# Nanobody design against a Tumebacillus YtkA-like protein

The target is a YtkA-like domain-containing protein from Tumebacillus.

Target sequence: MKRMLWLIPALAALALTGCGSQKTEPLPAKPAVPTIVFATNPTPLHVNQEGSLTATVTVNTDPVKQATVEFEIWGDSDAANHEKLPAASDDNGHYSIKKTFAKADIYHVTIHTTTRDVHTMPTVEFQVAP

Starting nanobody (numbered sequentially along the chain, like the target): QVQLQESGGGLVQPGGSLRLSCAASGLTFSYYPMGWFRQAPGKEREFVAMISLSGSITDYADSVKGRFTISRDNGKNTVYLQMDSLKPEDTAVYYCAATLKVSSNMRGASDYDSWGQGTQVTVSS

This is the structural model for those sequences.
Amino acid sequence: MKRMLWLIPALAALALTGCGSQKTEPLPAKPAVPTIVFATNPTPLHVNQEGSLTATVTVNTDPVKQATVEFEIWGDSDAANHEKLPAASDDNGHYSIKKTFAKADIYHVTIHTTTRDVHTMPTVEFQVAP
Amino acid sequence: QVQLQESGGGLVQPGGSLRLSCAASGLTFSYYPMGWFRQAPGKEREFVAMISLSGSITDYADSVKGRFTISRDNGKNTVYLQMDSLKPEDTAVYYCAATLKVSSNMRGASDYDSWGQGTQVTVSS
């Protein structure tokens, strides 16, 4: 009675398919700059009525949930006086403050946004109406 | 509602100039960031320029930078596009656009919700 144990040394020929060029290419310091959408609620804001200022931070339409956002705000008629306010995260890519404005003006906001990989600070404008 | 009407298009020779105007009618023009887009036959509508509420922030497509100037007059409810050094590649229908949306990137046509009917610009010898 012969038991033939056939050892198949088939492993040597395919071992390298899994080690293809899936290696990371050099990671750029900022692989994608986030898109920042700014909104006020209401739009426009009104003098002496509390409103909200919200930055929505995305990369390729995906919310960036772990950013630090600071709003730097000044009005056209008082351009020397900048106010820096940290925004609160909702953990869903929205970063907001509540604020009441005493003066109707066009305001500027620089949105200081730090993600894991990138710092960006776009400046946009919003209206406060009487 | 904001309604937009473009004017100033026409036929011009290469190297020439045109000034487009976009008259806005509606409640409050100064609340709207404004843009210019263009569409050549068989192509998608493409970004040309944008301008902020005060006029202090502008952006341009690379293909027009240094040749085109966007401006606005909030007292006249009008946005302008000064087009200099025109090339045959600038031939298109030019559209004025408006939005209440504010973004760090205002180059997409989907960022704008109000549109004019367009004005034809033809650059040909």
């Amino acid at each position: 009675m012969k038991r033939m144990l056939w050892l198949i040394p088939a492993l040597a020929a395919l071992a390298l398919t899994g080690c293809g060029s899936q290696k990371t290419e050099p990671l750029p310091a900022k692989p994608a700059v986030p898109t920042i959408v700014f909104a006020t609620n209401p739009t426009p804001l009104h003098v002496n009525q509390e409103g909200s200022l919200t930055a929505t931070v995305t990369v390729n339409t995906d919310p960036v949930k772990q950013a630090t956002v600071e709003f730097e705000i000044w009005g056209d008629s008082d351009a020397a006086n900048h106010e820096k306010l940290p925004a609160a995260s909702d953990d869903n890519g929205h970063y907001s403050i509540k604020k009441t404005f005493a003066k109707a003006d066009i305001y500027h906001v620089t949105i200081h946004t730090t993600t894991r990989d990138v710092h960006t600070m776009p400046t946009v404008e919003f209206q406060v109406a009487p | 509602q904001v309604q937009l009407q473009e004017s100033g298009g026409g036929l011009v020779q290469p190297g020439g100039s045109l000034r487009l105007s976009c008259a806005a009618s509606g409640l409050t023009f100064s609340y709207y960031p404004m843009g210019w887009f263009r569409q050549a036959p068989g192509k998608e509508r493409e970004f040309v320029a944008m301008i902020s509420l005060s006029g202090s922030i502008t952006d341009y497509a690379d293909s027009v930078k240094g040749r085109f100037t966007i401006s606005r007059d909030n007292g006249k409810n009008t946005v302008y596009l000064q087009m200099d050094s025109l090339k045959p590649e600038d031939t298109a229908v030019y559209y004025c656009a408006a939005t209440l949306k504010v973004s760090s990137n205002m180059r997409g046509a989907s960022d704008y919700d109000s549109w004019g009917q367009g004005t034809q610009v033809t650059v040909s010898s």

All structures and binding outcomes here are computed predictions, not measurements.

## CDR1 and CDR2 around target E125 and Q127

With S30F/L53I/V102A/S103N, the nanobody would probably bind less well than the baseline, the best design so far, which at this point is the starting sequence. In CDR1, F30 reaches target P44 and F29 gains a backbone hydrogen bond to target Q127, but Y31 loses contact with both. In CDR2, I53 keeps the leucine's contacts with target E125 and F126 and adds I106, while binder I57 slips off E125.

In CDR3, A102 still touches target V124 but gives up the valine's packing and backbone pairing with F38, and N103 loses the serine's hydrogen bond to the target I36 backbone. A looser CDR3 is a plausible cause, though no single mutation can be blamed. The baseline stays.

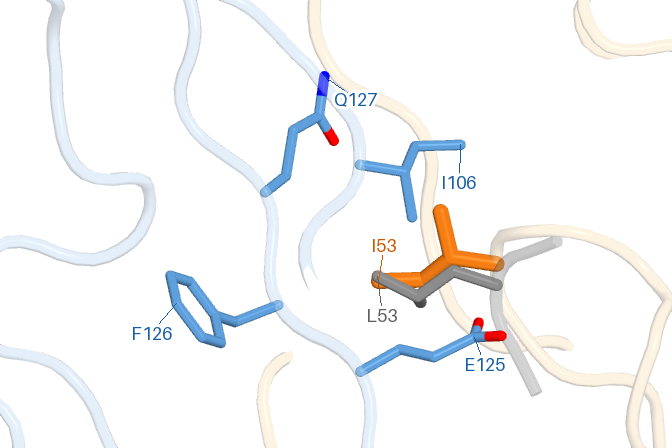
L53I beside target I106, E125, F126 and Q127, with the old side chain in gray, the new one in orange and target residues in blue. Only one of the repeated predictions is pictured each time, with dashes for its possible hydrogen bonds; the text counts only contacts that most of the models share.

According to the prediction, S52P severely compromises binding. Binder S52 in CDR2 lies against target E125 and hydrogen-bonds to it, as do the nearby S54 and S56. The proline variant has no reliable bound arrangement. Proline has no hydroxyl to offer a carboxylate and also restricts the backbone, so it may disturb this whole group of serines. S52 is kept.

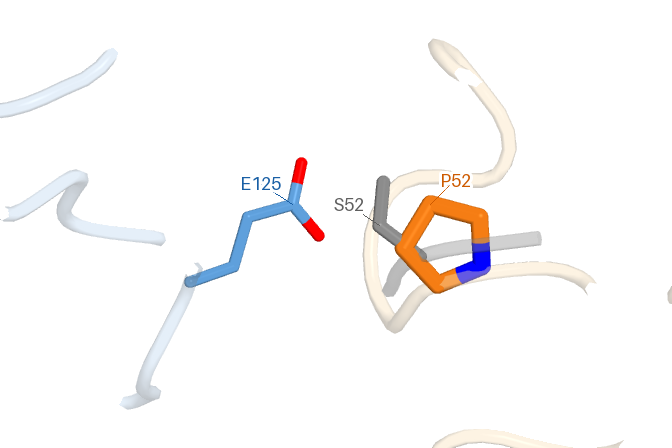
S52P next to target E125.

Binding after S30R is predicted to be worse than that of the baseline. The CDR1 serine only grazes target Q127, and the longer, charged arginine does no more. The losses appear in CDR3, where V102 stops packing against target F38, and S103 loses both its contact with V37 and its hydrogen bond to the I36 backbone. The local contacts do not explain this distant effect. The mutation is dropped.

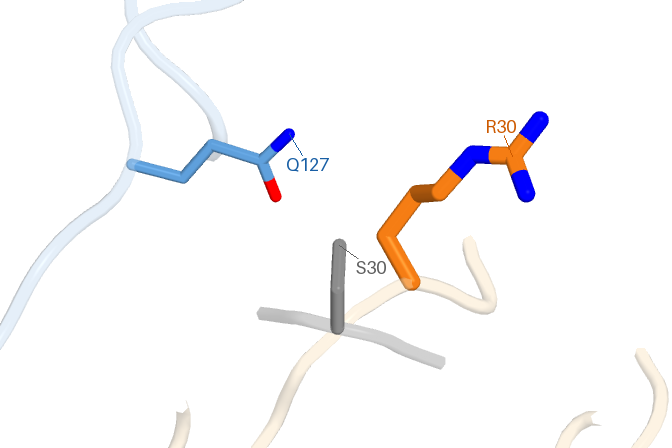
S30R near target Q127, with the old binder laid onto the new pose.

## CDR3 along the target strand from I36 to F38

If S56T/L100F/V102I/S104Y were introduced, binding would probably be much weaker. In the baseline, binder S56 hydrogen-bonds to target E125 and L100 rests on T43. Binder V102 and S104 pair backbone to backbone with target F38 and I36, while also touching V124 and P122, respectively. The variant cannot be placed on the target with confidence. Every replacement is larger than the original, so crowding is a reasonable guess, but the effects cannot be separated. None is carried forward.

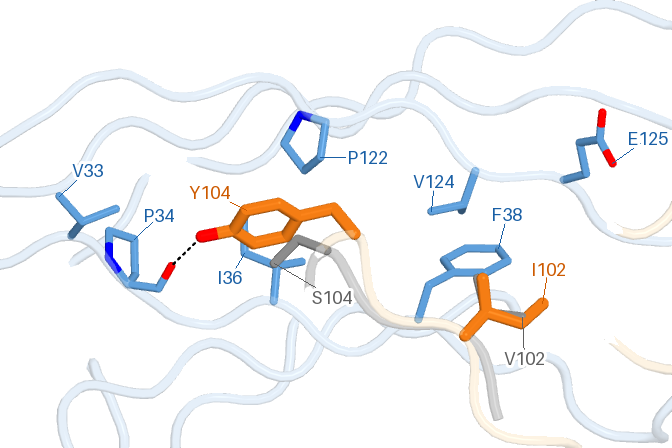
V102I and S104Y among target V33, P34, I36, F38, P122, V124 and E125.

In the model, S104N appears to boost binding. The asparagine keeps what the serine has: backbone pairing with target I36, a further hydrogen bond to that residue's backbone, and packing against I36 and P122. It adds a hydrogen bond to the backbone of target P34 and a contact with T35. The longer amide side chain seems to reach farther along the target's exposed backbone without upsetting the existing fit. This variant becomes the baseline.

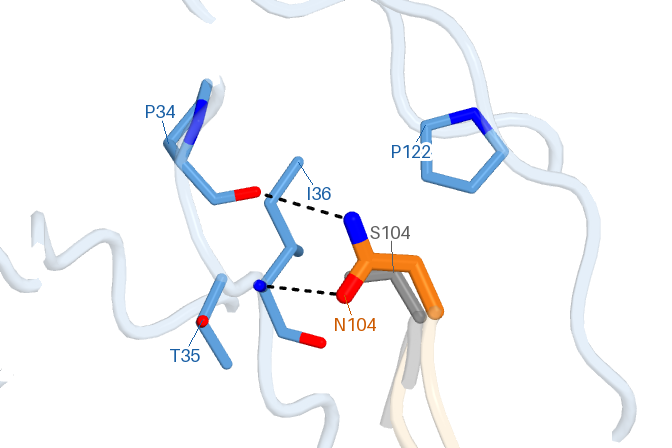
S104N with target P34, T35, I36 and P122.

After D111Y, predicted binding is far worse than that of the new baseline. Binder D111, late in CDR3, has no lasting contact with the target, whereas the tyrosine leans on target V37. An aromatic ring against a valine looks favorable, so the contacts do not account for the drop. The aspartate may help shape this version of the loop. The baseline is unchanged.

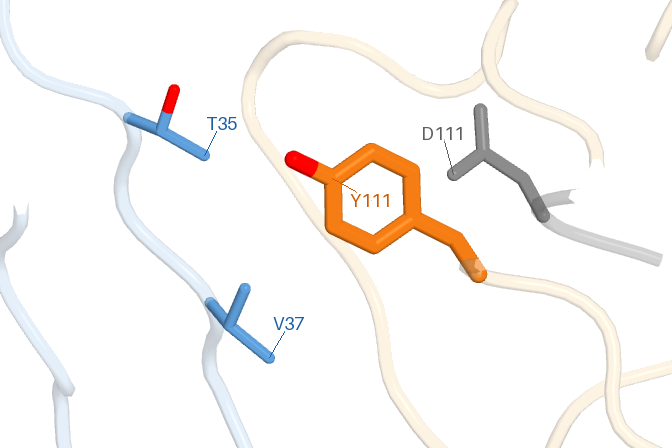
D111Y near target T35 and V37.

Introducing K101V would probably weaken binding. Binder K101 packs against target V37, which the shorter valine hardly reaches. Binder S103 also loses its hydrogen bond to the target I36 backbone, although S52 gains packing against E125. The lysine's long hydrocarbon stem may help hold CDR3 against the strand in this pose. The variant is set aside.

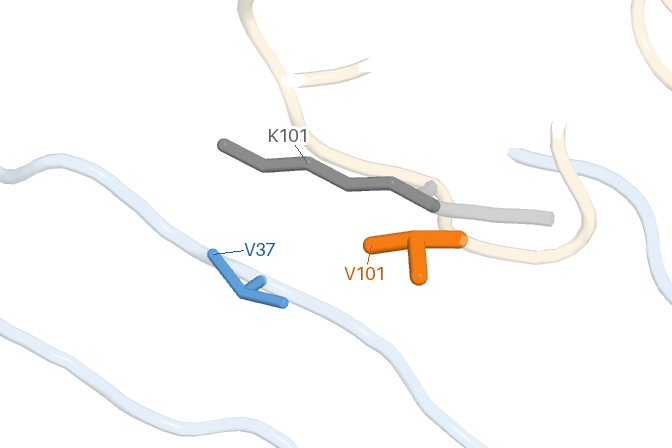
K101V beside target V37.

By the prediction, P33L/K101V/N104P/D111Y improves binding. The nanobody shifts on the target, and P104 trades the asparagine's hydrogen bonds for nonpolar contact with target I36, V37, P122 and V124. Binder V102 loses its backbone pairing with target F38 and its contact with V124, and S103 lets go of the I36 backbone. In exchange, binder Y31 reaches target A129, S52 settles against E125 and L53 meets I106.

Position 33 in CDR1 has no steady target contact before or after, V101 has none either, and Y111 only brushes target V37. K101V and D111Y are each unfavorable alone on the same baseline, so their effect evidently depends on context. The proline ring suits the hydrophobic patch it covers, but neither N104P nor P33L is tested alone, and the gain belongs to the combination. All four mutations enter the baseline.

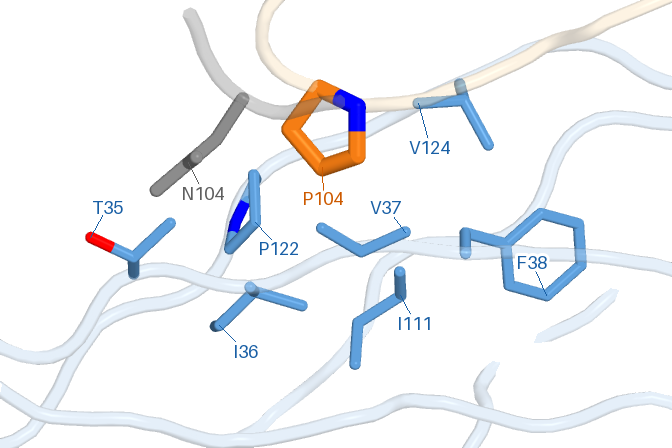
N104P with target T35, I36, V37, F38, I111, P122 and V124.

## CDR2 and the outskirts of CDR3

Binding with S52N is expected to fall far below that of the baseline. In the shifted pose, binder S52 still sits against target E125 and hydrogen-bonds to it, while the asparagine variant yields no trustworthy complex. Asparagine can donate hydrogen bonds, so polarity alone is apparently not enough. Together with S52P, this suggests that the site needs the small size and particular geometry of serine, which stays.

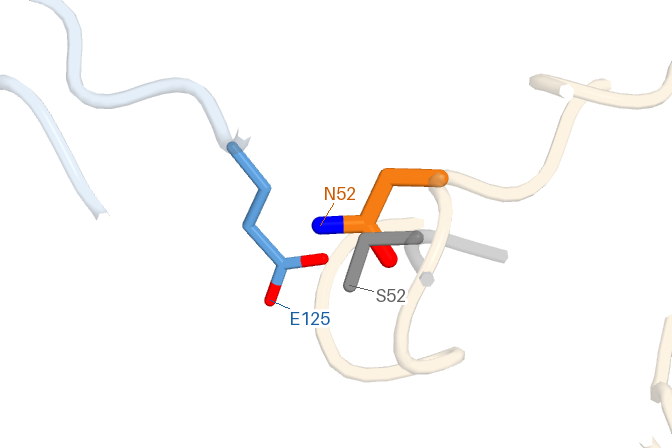
S52N next to target E125.

If G108P were made, binding would probably improve. Neither glycine nor proline at this CDR3 position makes a steady contact with the target, so the contacts offer no explanation. Replacing the most flexible residue with the most constrained one may help hold the loop in its bound shape. The mutation joins the baseline.

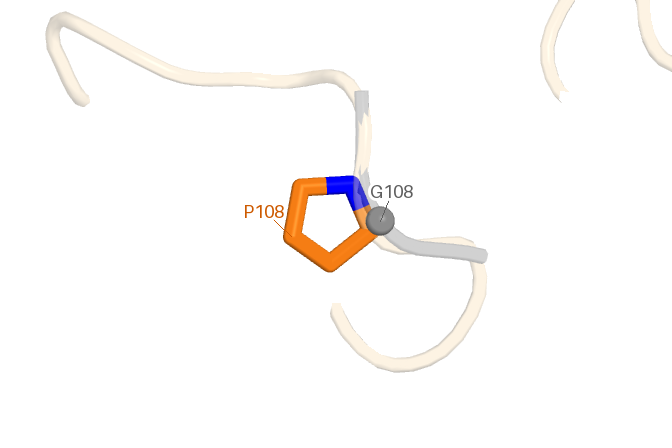
G108P, with no target residue close enough to be drawn.

The model indicates that L53E sharply reduces binding. Binder L53 lies against target I106, F126 and Q127, and its backbone hydrogen-bonds to E125. With glutamate there, no dependable pose emerges. The likely reason is that a charged group lands on a largely hydrophobic patch, close to the like charge of target E125. Leucine is retained.

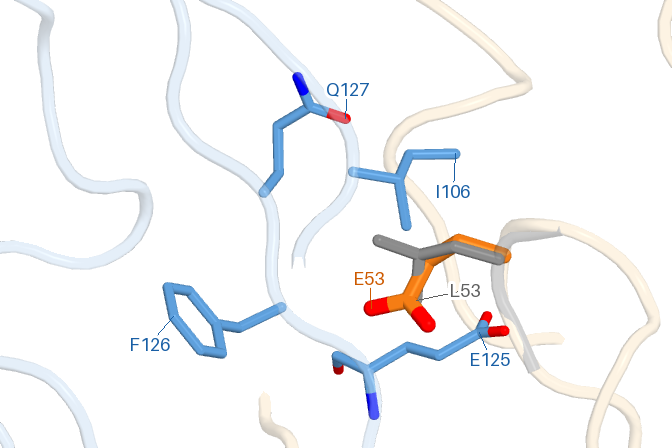
L53E near target I106, E125, F126 and Q127, with the variant laid onto the earlier design's pose.

After I57K, computed binding is worse than that of the baseline. Binder I57 in CDR2 covers target T123 and V124. The lysine replaces this packing with a hydrogen bond to the T123 backbone, and binder L53 picks up contact with E125. It forms no salt bridge with that glutamate. A hydrogen bond from a flexible side chain seems a poor exchange for the isoleucine's nonpolar fit, and I57 stays.

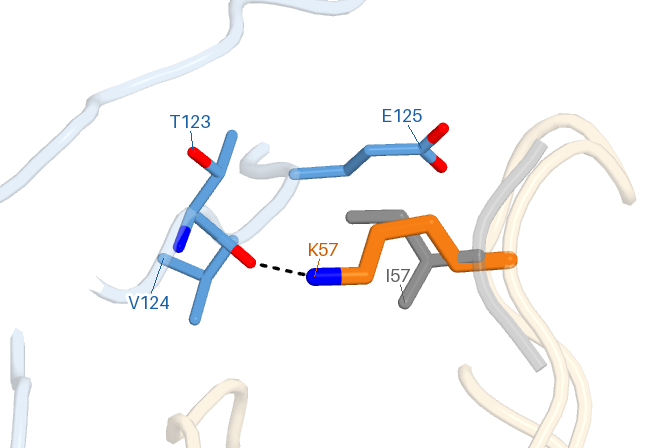
I57K beside target T123, V124 and E125.

With L53D/G55S/S56Y/Y111W, the nanobody would probably bind far less well. In the baseline, binder L53 covers target I106 and F126, G55 skims E125, S56 hydrogen-bonds to E125, and Y111 lightly touches V37. The variant has no convincing placement on the target. Aspartate at 53 echoes the acidic L53E, and tyrosine at 56 puts a bulky ring in place of a compact hydrogen-bond donor. Either could hurt, but no mutation is isolated here, and the set is discarded.

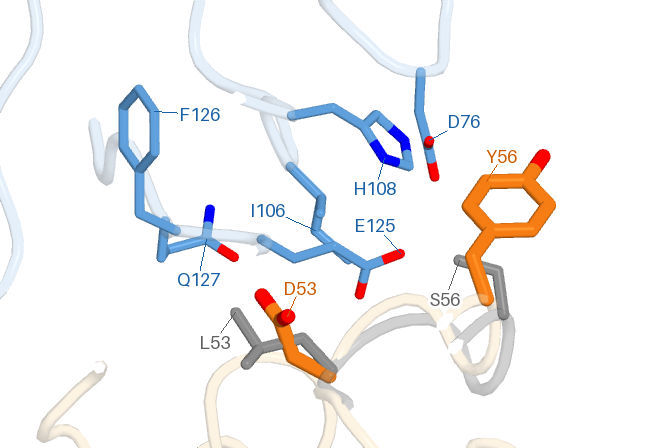
L53D and S56Y near target D76, I106, H108, E125, F126 and Q127, with the variant laid onto the earlier design's pose.

## CDR3 around target F38

In the prediction, S103L appears to compromise binding badly. In the current baseline, binder S103 hydrogen-bonds to the backbone of target F38, having bonded to that of I36 in the starting design. The leucine variant gives no reliable complex. Its side chain cannot make that bond and is probably too bulky to sit so close to the strand. The serine remains.

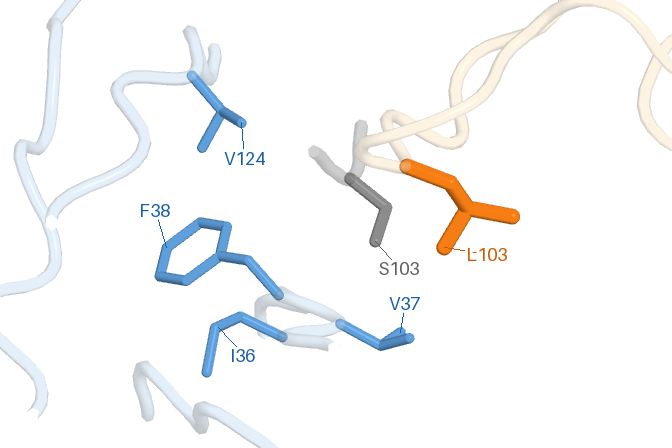
S103L with target I36, V37, F38 and V124.

Binding after L53G/L100P/V102S/Y111F is predicted to be much worse than that of the baseline. G53 loses the leucine's packing against target I106 and F126 and its backbone hydrogen bond to E125, keeping only glancing contact with E125 and Q127. S102 gives up the valine's packing against target F38, E125 and F126. Instead, it touches V124, pairs with the F38 backbone and hydrogen-bonds to the E125 backbone.

Other contacts grow: P100 sits more firmly on target T43, F111 and V101 rest on V37, Y31 meets P44, and S30 makes a backbone hydrogen bond to Q127. However, binder S52 stops packing against target E125, I57 leaves T123, and S103 loses its bond to F38. Gains at the rim apparently cannot replace hydrophobic packing at the center, though the individual effects are unknown. The baseline stands.

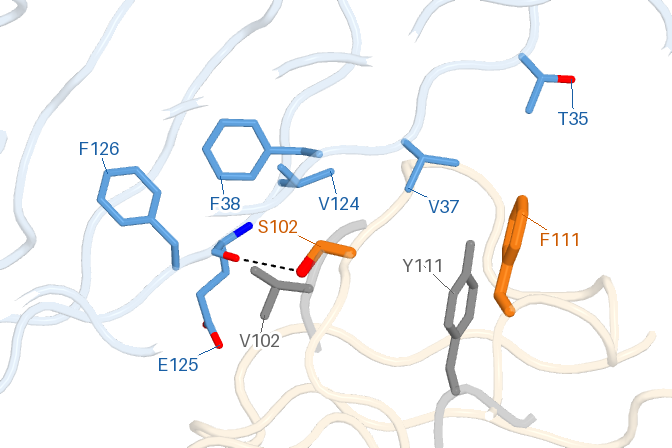
V102S and Y111F with target T35, V37, F38, V124, E125 and F126.

## The resulting design

The best design overall is the G108P variant, which differs from the start by P33L/K101V/S104P/G108P/D111Y. It is predicted to bind far better than the starting nanobody, and its interface is modelled with confidence.

Final sequence: QVQLQESGGGLVQPGGSLRLSCAASGLTFSYYLMGWFRQAPGKEREFVAMISLSGSITDYADSVKGRFTISRDNGKNTVYLQMDSLKPEDTAVYYCAATLVVSPNMRPASYYDSWGQGTQVTVSS

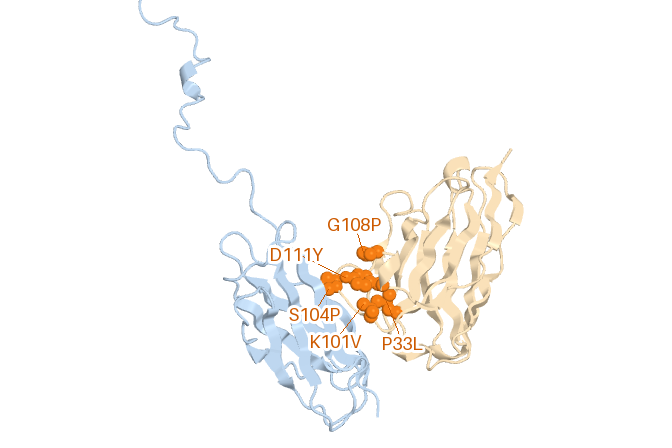
The whole final complex, with the target in pale blue, the binder in pale orange and the side chains that differ from the start as orange spheres.

## What the target wants from a binder

The predictions favor small hydroxyl side chains around target E125, supplied by binder S52, S54 and S56. The evidence is strongest at 52, where neither proline nor asparagine is tolerated. Beside these serines, they favor aliphatic residues: L53 against target I106, F126 and Q127, and I57 against T123 and V124. An acid at 53 and a lysine at 57 are best avoided. Binder Y31 covers the rim at target Q127 and A129.

In CDR3, the predictions favor a compact hydrophobic residue at 102 against target F38 and F126, and a small hydrogen-bond donor at 103, where leucine fares poorly. Position 104 faces target I36 and P122. Asparagine suits it in the original pose, while proline, together with its companion mutations, suits the shifted pose and also covers V124. Proline is favored at 108 too, possibly for loop shape. V101 and Y111 are supported only as part of a combination, and extra contact with target V37 or P44 is not in itself a sign of better predicted binding.